# Side-chain changes in a nanobody against a Pseudomonas AHH domain-containing protein

The target is an AHH domain-containing protein from Pseudomonas.

Target sequence: MNRNLGGIKYDNLQAHHIIPEEVWKENITFLGDIGIGGNMDHKENGVLMPDSPAKANQMRRQFYHCGSHAAYSKEVQEEIDAIASDYYDNDITKEQARQRISAIQSRNRALLKSPAIPGLSPVRLS

Starting nanobody, numbered sequentially: EVQLVESGGGLVQAGGFLRLSCELRGSIFSIFLMAWFRQAPGKEREFVAGMRLNTDYAEFVKGRFTISRDNAKSTVYLQMSSLKPEDTAIYFCARGYLGTPDLGPDDMKYWGRGTQVTVSS

Backbone model:
């Protein structure tokens, strides 16, 4: 799949940054310091998302992305802030910081790809 | 400013019922894991039940406790039945980190103050 930045649709699906672009850019100095500043568009930071409840039902997905997701972004920002704090306090190494970033991406990908639960309506990522 | 407010604890006879409630304030509710833990005197805090999309239960409570949520009220419930004296503990509500796969205490970002459940014989 040939993916573009900024949530450009591909084949009626939205490619999503798991760490949102606004969060990545806010933290670009820290992510650069740990050697992953250029990785915003790598597949590890991407997931295809339904863009409506109807599409979520069609894809048998529990979550869809339509519009802003300030609560999601705030949570990601807070976790990255904690990792950066630990790194600059010399509590963790660059490799440990990268591993914690990767863990955020893995966890949130699994959440975002959650299969639909029978009887439960699709949930907008907020 | 995120707060978890538990209620519904109290004294109950063995075999009885209680319904605990936990309201999440200052945070969006519907995408997060909500969990109940308990801590008896002199023991470690232990997982009881959790819910994000699916439910999970500790083995010692399966068939007796039911977790549920009401997204409109930002509230998670623990319906407790067939209570035993060994269920006596402080019950804590917790909200997980976004997307957390695990149900340990270290996987919870916010904690309530707890509500006492006492089961007499």
């Amino acid at each position: 799949m040939n993916r573009n930045l900024g949530g450009i649709k591909y084949d009626n699906l939205q490619a999503h940054h798991i760490i949102p672009e606004e969060v990545w850019k806010e933290n670009i100095t820290f992510l650069g310091d740990i050697g992953i500043g250029g990785n915003m568009d790598h597949k590890e930071n991407g997931v295809l998302m339904p863009d409506s409840p109807a599409k979520a039902n069609q894809m048998r997905r529990q979550f869809y992305h339509c519009g802003s997701h300030a609560a999601y972004s705030k949570e990601v920002q807070e976790e990255i802030d904690a990792i950066a704090s630990d790194y600059y306090d010399n509590d963790i190494t660059k490799e440990q910081a990268r591993q914690r970033i990767s863990a955020i991406q893995s966890r949130n990908r699994a959440l975002l790809k959650s299969p639909a639960i029978p009887g439960l309506s699709p949930v907008r990522l907020s | 400013e995120v707060q978890l407010v538990e209620s519904g604890g109290g004294l109950v006879q063995a075999g009885g019922f209680l319904r605990l409630s936990c309201e999440l304030r200052g945070s969006i509710f519907s995408i997060f894991l909500m969990a109940w833990f308990r801590q008896a005197p002199g023991k470690e805090r232990e997982f009881v039940a959790g819910m994000r999309l699916n439910t999970d239960y500790a083995e010692f409570v399966k068939g007796r406790f039911t977790i549920s949520r009401d997204n409109a009220k930002s509230t998670v419930y623990l319906q407790m039945s067939s209570l035993k004296p060994e269920d006596t503990a402080i019950y804590f509500c917790a909200r997980g980190y976004l997307g957390t796969p695990d149900l340990g205490p270290d996987d919870m970002k916010y904690w309530g103050r707890g509500t006492q459940v006492t089961v007499s014989s």

All structures and binding outcomes described here are computational estimates, and none has been measured.

## Round 1

Ser30 to His, Leu53 to Phe, Tyr97 to Trp and Gly99 to Met together give a far poorer predicted binder than the starting nanobody, which remains the template. In that template, Leu53 lies against target Gln62, Phe63 and Ile117, and Tyr97 against target Glu79, while Ser30 and Gly99 only graze the surface. All four replacements add bulk, so crowding is possible, but the variant cannot be placed reliably and no single change can be blamed.

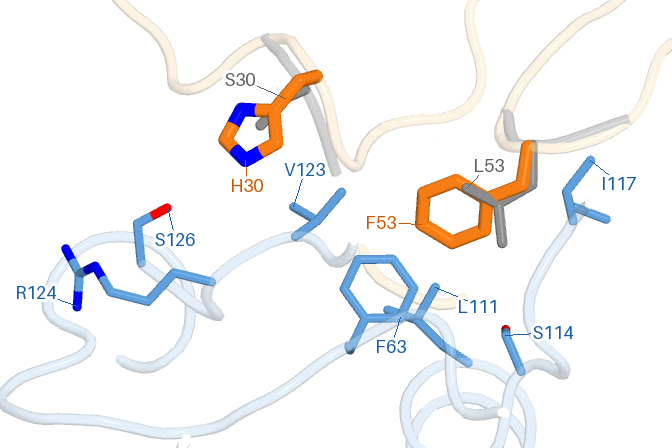
Leu53 to Phe and Ser30 to His are overlaid on the template pose, with old side chains gray, new ones orange and target residues, including Phe63, Ile117 and Val123, blue. Dashes in these pictures mark polar contacts in a single prediction; the text counts only contacts that most of the models share.

## Round 2

Combining Ile31 to Leu, Arg95 to Gly, Gly99 to Asp and Lys109 to Arg is predicted to be severely damaging. The template, which is kept, has Ile31 on target Phe63, and salt bridges from Arg95 to target Glu75 and from Lys109 to target Glu75 and Glu78. Removing a positive charge and adding a negative one plausibly suits this acidic helix poorly, although the variant yields no dependable structure to confirm it.

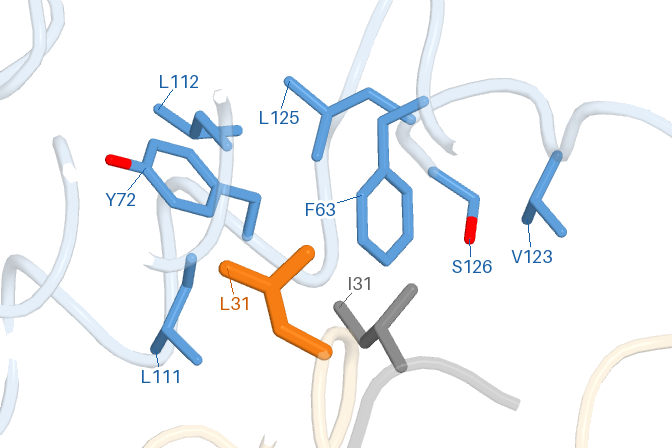
Ile31 to Leu is shown with target residues including Phe63, Tyr72 and Leu111.

## Round 3

Ile28 to Val, in CDR1, is predicted to be advantageous and enters the template. Isoleucine contacts target Ala71 and Ser126, whereas valine, one carbon smaller, keeps only Ala71. These contacts do not explain the gain.

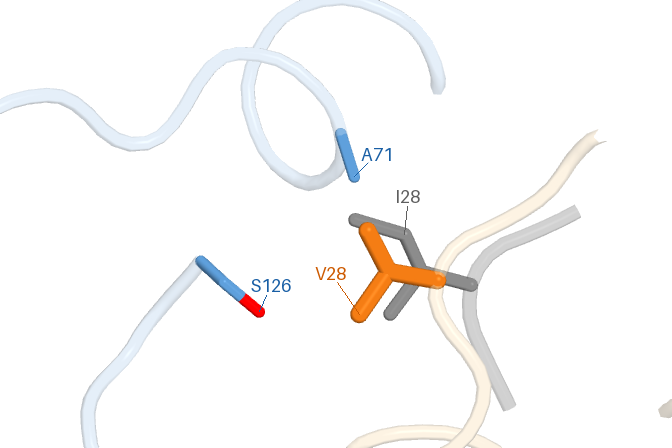
Ile28 to Val is shown with target Ala71 and Ser126.

## Round 4

Val28 to Ile, Ser30 to Ile, Phe32 to Thr and Pro101 to Thr produce a better predicted binder, and all four are carried forward. Where Ser30 skims target Val123 and Ser126, Ile30 settles against the hydrophobic side chains of target Phe63, Leu120 and Val123. Position 28 moves from target Ala71 to Tyr72. Neither threonine holds a lasting contact, so Phe32's packing on target Glu75 and Pro101's on target Arg107 are given up.

The nanobody also shifts. Its Ser27 gains a hydrogen bond to target Glu75, and Ile31 reaches target Gln62 and Leu111, while Arg52 leaves target Leu111 and Leu53 leaves target Gln62 and Phe63. Burial of Ile30 may contribute to the gain, but this round cannot separate the changes.

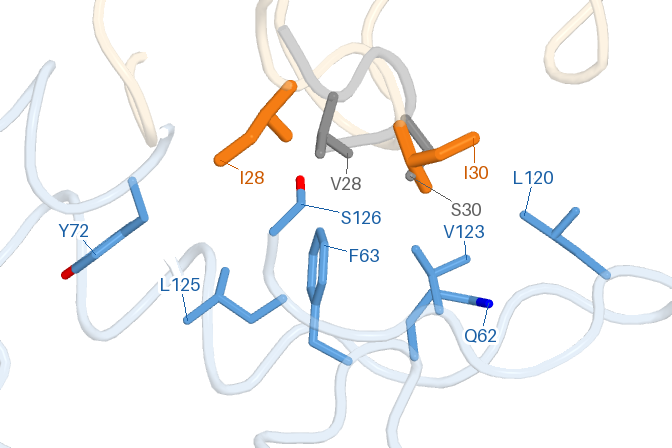
Ser30 to Ile and Val28 to Ile are shown with target Phe63, Tyr72, Leu120 and Val123, with the old binder superposed on the new pose.

## Round 5

Tyr110 to Leu, in CDR3, is predicted to be strongly damaging and is discarded. The tyrosine rests against target Glu75, but leucine finds no stable partner, perhaps because it lacks the ring's reach and flat face. In CDR1, Ile30 also loses target Phe63 and Ile31 loses target Gln62.

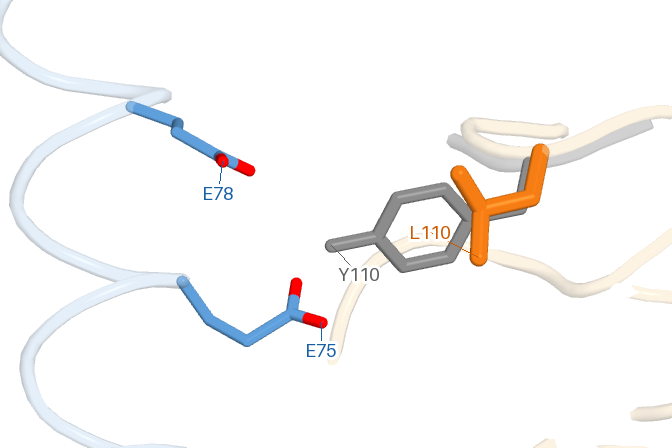
Tyr110 to Leu is shown with target Glu75 and Glu78.

## Round 6

With Ile28 to Asn, Ile30 to Phe, Tyr97 to Gly and Leu98 to Val, the nanobody is a far poorer predicted binder, and the template stands. Template Leu98 sits among target Tyr72, Glu75 and Leu111 and makes a backbone hydrogen bond to target Arg107. The shorter valine may underfill this site, glycine removes the ring that meets target Glu79, and the CDR1 changes alter two hydrophobic contacts. These explanations are tentative, since the variant's placement is uncertain.

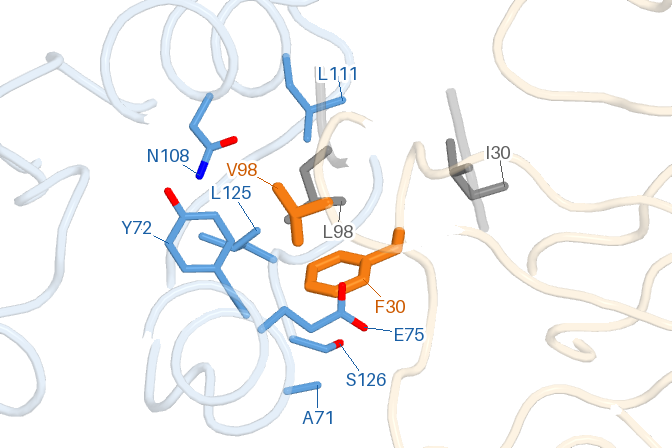
Leu98 to Val and Ile30 to Phe are shown with target residues including Tyr72, Glu75 and Leu111.

## Round 7

Ser27 to His, Arg95 to Glu, Leu98 to Tyr and Gly99 to Asp are jointly predicted to be very damaging, and none is kept. In the template, Ser27 hydrogen-bonds to target Glu75, Arg95 pairs with its charge and Leu98 lies against it. No trustworthy pose emerges for the variant, but reversing the charge at position 95 could turn attraction into repulsion, and tyrosine may overfill the leucine site.

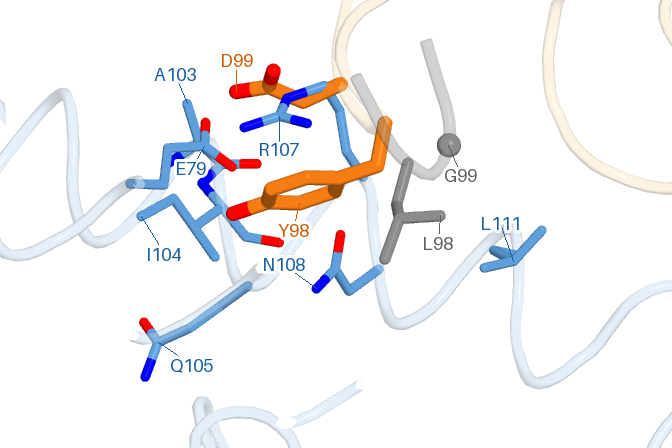
Leu98 to Tyr and Gly99 to Asp are overlaid on the template pose, with target Glu79, Arg107, Asn108 and Leu111.

## Round 8

Gly99 to Asn gives a poorer predicted binder, so glycine stays. Glycine only brushes target Arg107 and Leu111, whereas asparagine packs against both and against target Ala110. Meanwhile, binder Ile31 loses target Leu111. The added local contact may come at a cost to the fit of the loops.

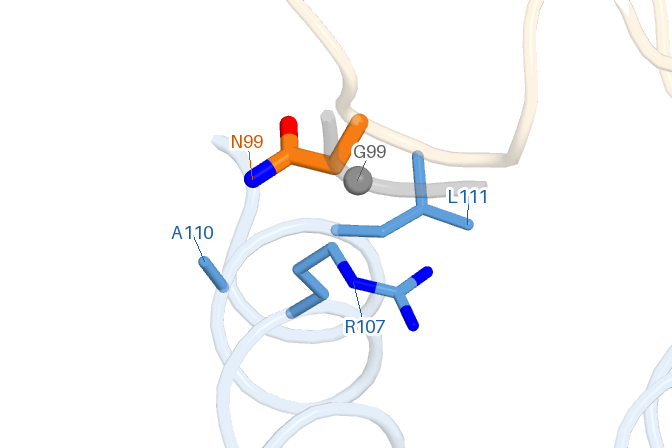
Gly99 to Asn is shown with target Arg107, Ala110 and Leu111.

## Round 9

The reversion Ile30 to Ser is predicted to be damaging, and the template retains isoleucine. Packing on target Phe63, Leu120 and Val123 gives way to glancing contacts, and the pose shifts. Binder Ile28 regains target Ala71 and Arg52 engages target Leu111 and Ser114, but Ser27 loses its hydrogen bond to target Glu75 and Ile31 leaves target Gln62 and Ser114. By isolating one change from round 4, this result supports a hydrophobic side chain at position 30, which appears to help orient the nanobody.

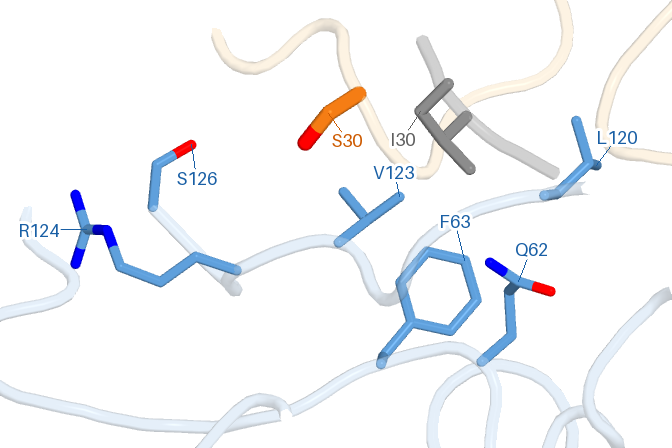
Ile30 to Ser is shown with target residues including Phe63, Leu120 and Val123.

## Round 10

Gly99 to Ala is predicted to be highly damaging and is not adopted. Alanine turns a marginal contact with target Arg107 into packing, which does not account for the loss. Nor does size alone, since the larger asparagine costs less. The loop may need a backbone conformation that glycine adopts most easily.

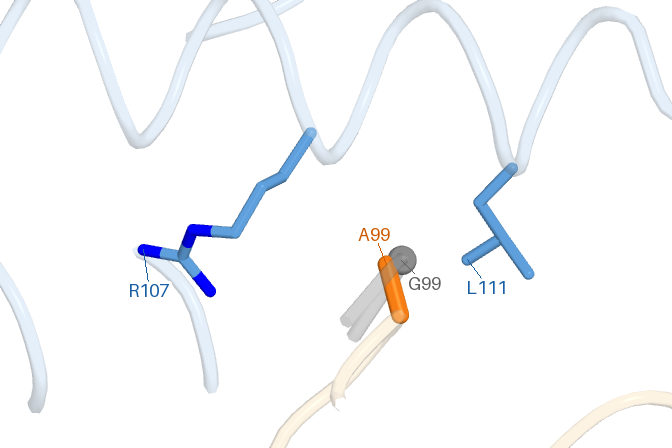
Gly99 to Ala is shown with target Arg107 and Leu111.

## Round 11

Thr32 to Tyr, Met34 to Ala, Leu98 to Ala and Thr101 to Pro make a much poorer predicted binder, leaving the template unchanged. Of the four original residues, only Leu98 consistently touches the target, and alanine would remove most of its packing on target Tyr72, Glu75 and Leu111. The other changes could disturb the nanobody's own shape, and without a credible pose the cause remains open.

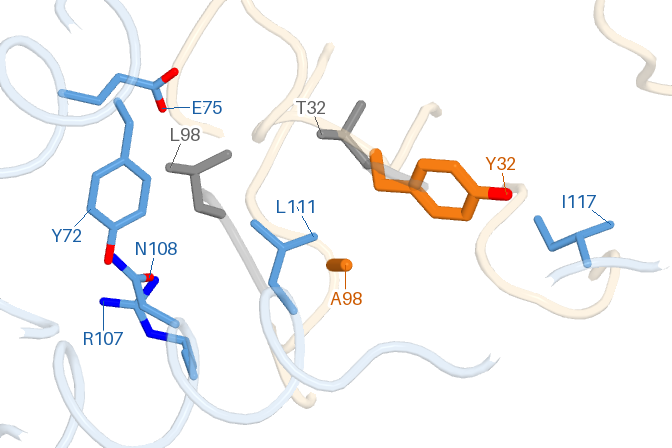
Leu98 to Ala and Thr32 to Tyr are overlaid on the template pose, with target Tyr72, Glu75, Arg107 and Leu111.

## Round 12

The set Ile28 to Ala, Gly96 to Ala, Tyr97 to Arg and Gly99 to Ser is predicted to be severely damaging and is dropped. It shortens the side chain on target Tyr72, replaces the ring on target Glu79 and removes two CDR3 glycines that make little or no contact. Arginine could in principle pair with that glutamate, but no convincing complex is modelled. Given rounds 8 and 10, losing Gly99 probably contributes.

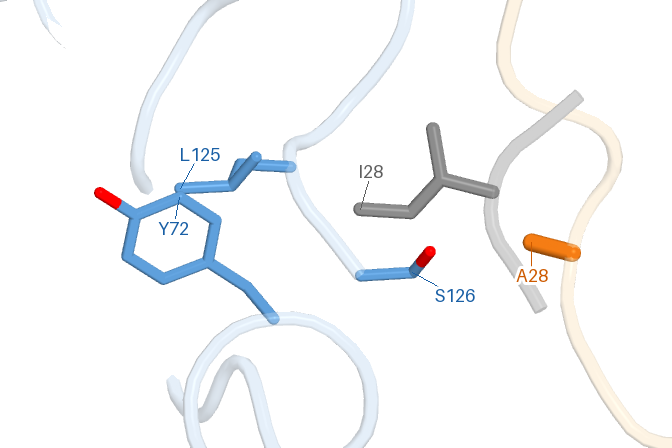
Ile28 to Ala is overlaid on the template pose, with target Tyr72, Leu125 and Ser126.

## Round 13

Changing Tyr110 to Val yields a far poorer predicted binder, and tyrosine is retained. Like leucine, valine fails to keep the contact with target Glu75, and binder Ile31 also loses target Ser114. A new salt bridge from binder Lys109 to target Glu75 does not compensate. The two aliphatic replacements suggest that this position needs tyrosine's length or ring.

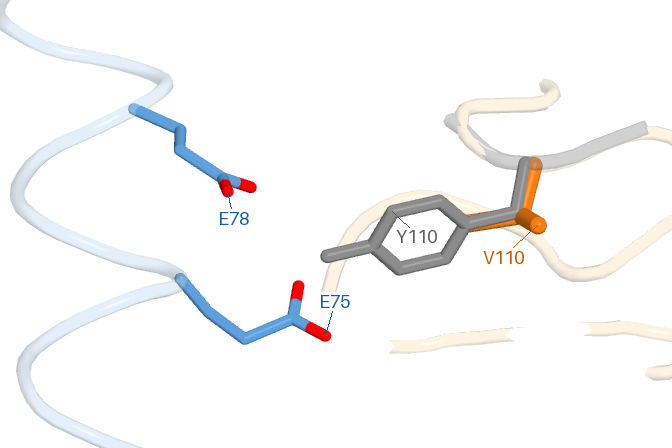
Tyr110 to Val is shown with target Glu75 and Glu78.

## Round 14

Together, Ile28 to Tyr, Ile30 to Val, Tyr97 to Gln and Leu98 to His are predicted to be strongly damaging, so the template holds. All four original residues pack against the target. Polar histidine may be ill suited to the site beside target Tyr72 and Leu111, and glutamine offers target Glu79 no ring, but the variant's position is too uncertain to test either idea.

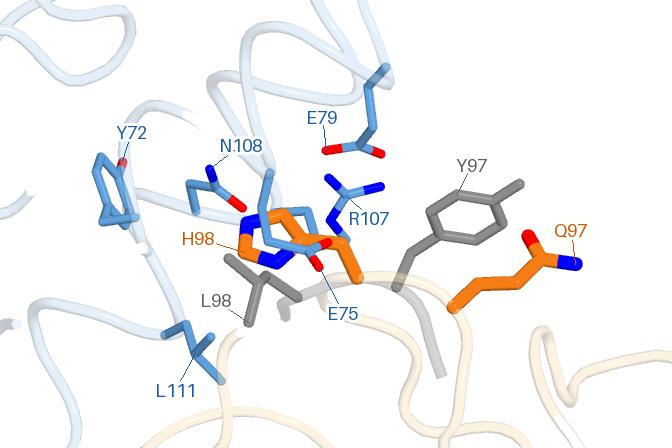
Leu98 to His and Tyr97 to Gln are shown with target residues including Tyr72, Glu79 and Leu111.

## Round 15

Ile31 to Ser is predicted to be highly advantageous and joins the template. Isoleucine touches target Gln62, Phe63, Leu111, Ser114 and Ile117, while serine keeps only Phe63. However, binder Arg52 in CDR2 now hydrogen-bonds to target Ser114 and to the backbone of target Ala110. The smaller residue probably makes room for the arginine, exchanging broad packing for directed polar contacts.

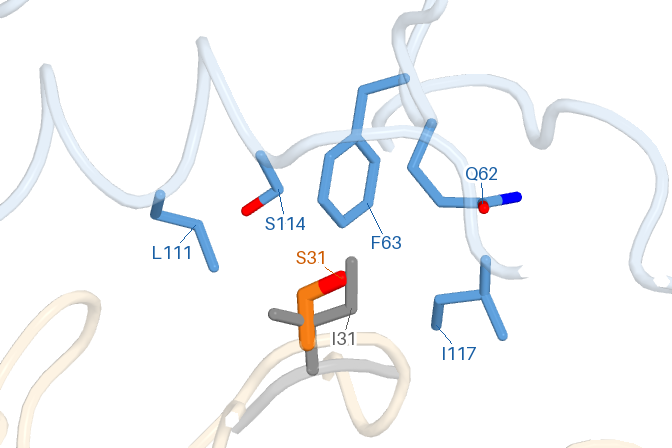
Ile31 to Ser is shown with target Gln62, Phe63, Leu111, Ser114 and Ile117.

## The final design and what the predictions favor

The round 15 design is the best overall and a far better predicted binder than the start. It carries Ser30 to Ile, Ile31 to Ser, Phe32 to Thr and Pro101 to Thr.

Final sequence: EVQLVESGGGLVQAGGFLRLSCELRGSIFISTLMAWFRQAPGKEREFVAGMRLNTDYAEFVKGRFTISRDNAKSTVYLQMSSLKPEDTAIYFCARGYLGTTDLGPDDMKYWGRGTQVTVSS

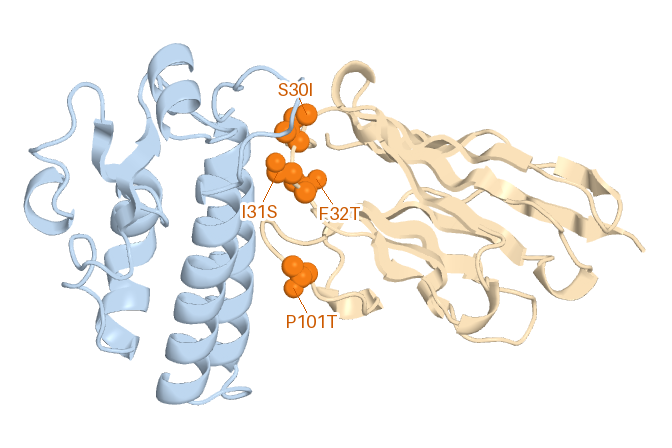
The final complex is shown with the target pale blue, the binder pale orange and side chains that differ from the start as orange spheres.

Along the target's acidic helix, the predictions favor positive charges supported by tyrosines. Binder Arg95 and Lys109 form salt bridges with target Glu75 and Glu78 respectively, Ser27 and Tyr110 also engage target Glu75, and Tyr97 lies on target Glu79 and Arg107. Binder Leu98 links the two helical stretches through target Tyr72, Glu75, Arg107 and Leu111. Of these binder residues, only Tyr110 is tested alone, so the case for the others rests on contacts and combined changes.

Toward the target's loops, the predictions favor a hydrophobic residue at binder position 30, where isoleucine finally meets target Gln62 and Leu120. Binder Ile28 covers target Phe63 and Tyr72, although valine is preferred in the starting context, and framework Asn71 also touches target Leu120. At position 31 they favor a small serine, with Arg52 available to bond to target Ala110 and Ser114.

The predictions argue against replacing Gly99, putting leucine or valine at position 110, returning position 30 to serine and, less certainly, removing the charge of Arg95 or reshaping Tyr97 and Leu98. Positions 31 and 99 both show that more contact from one side chain need not mean better predicted binding.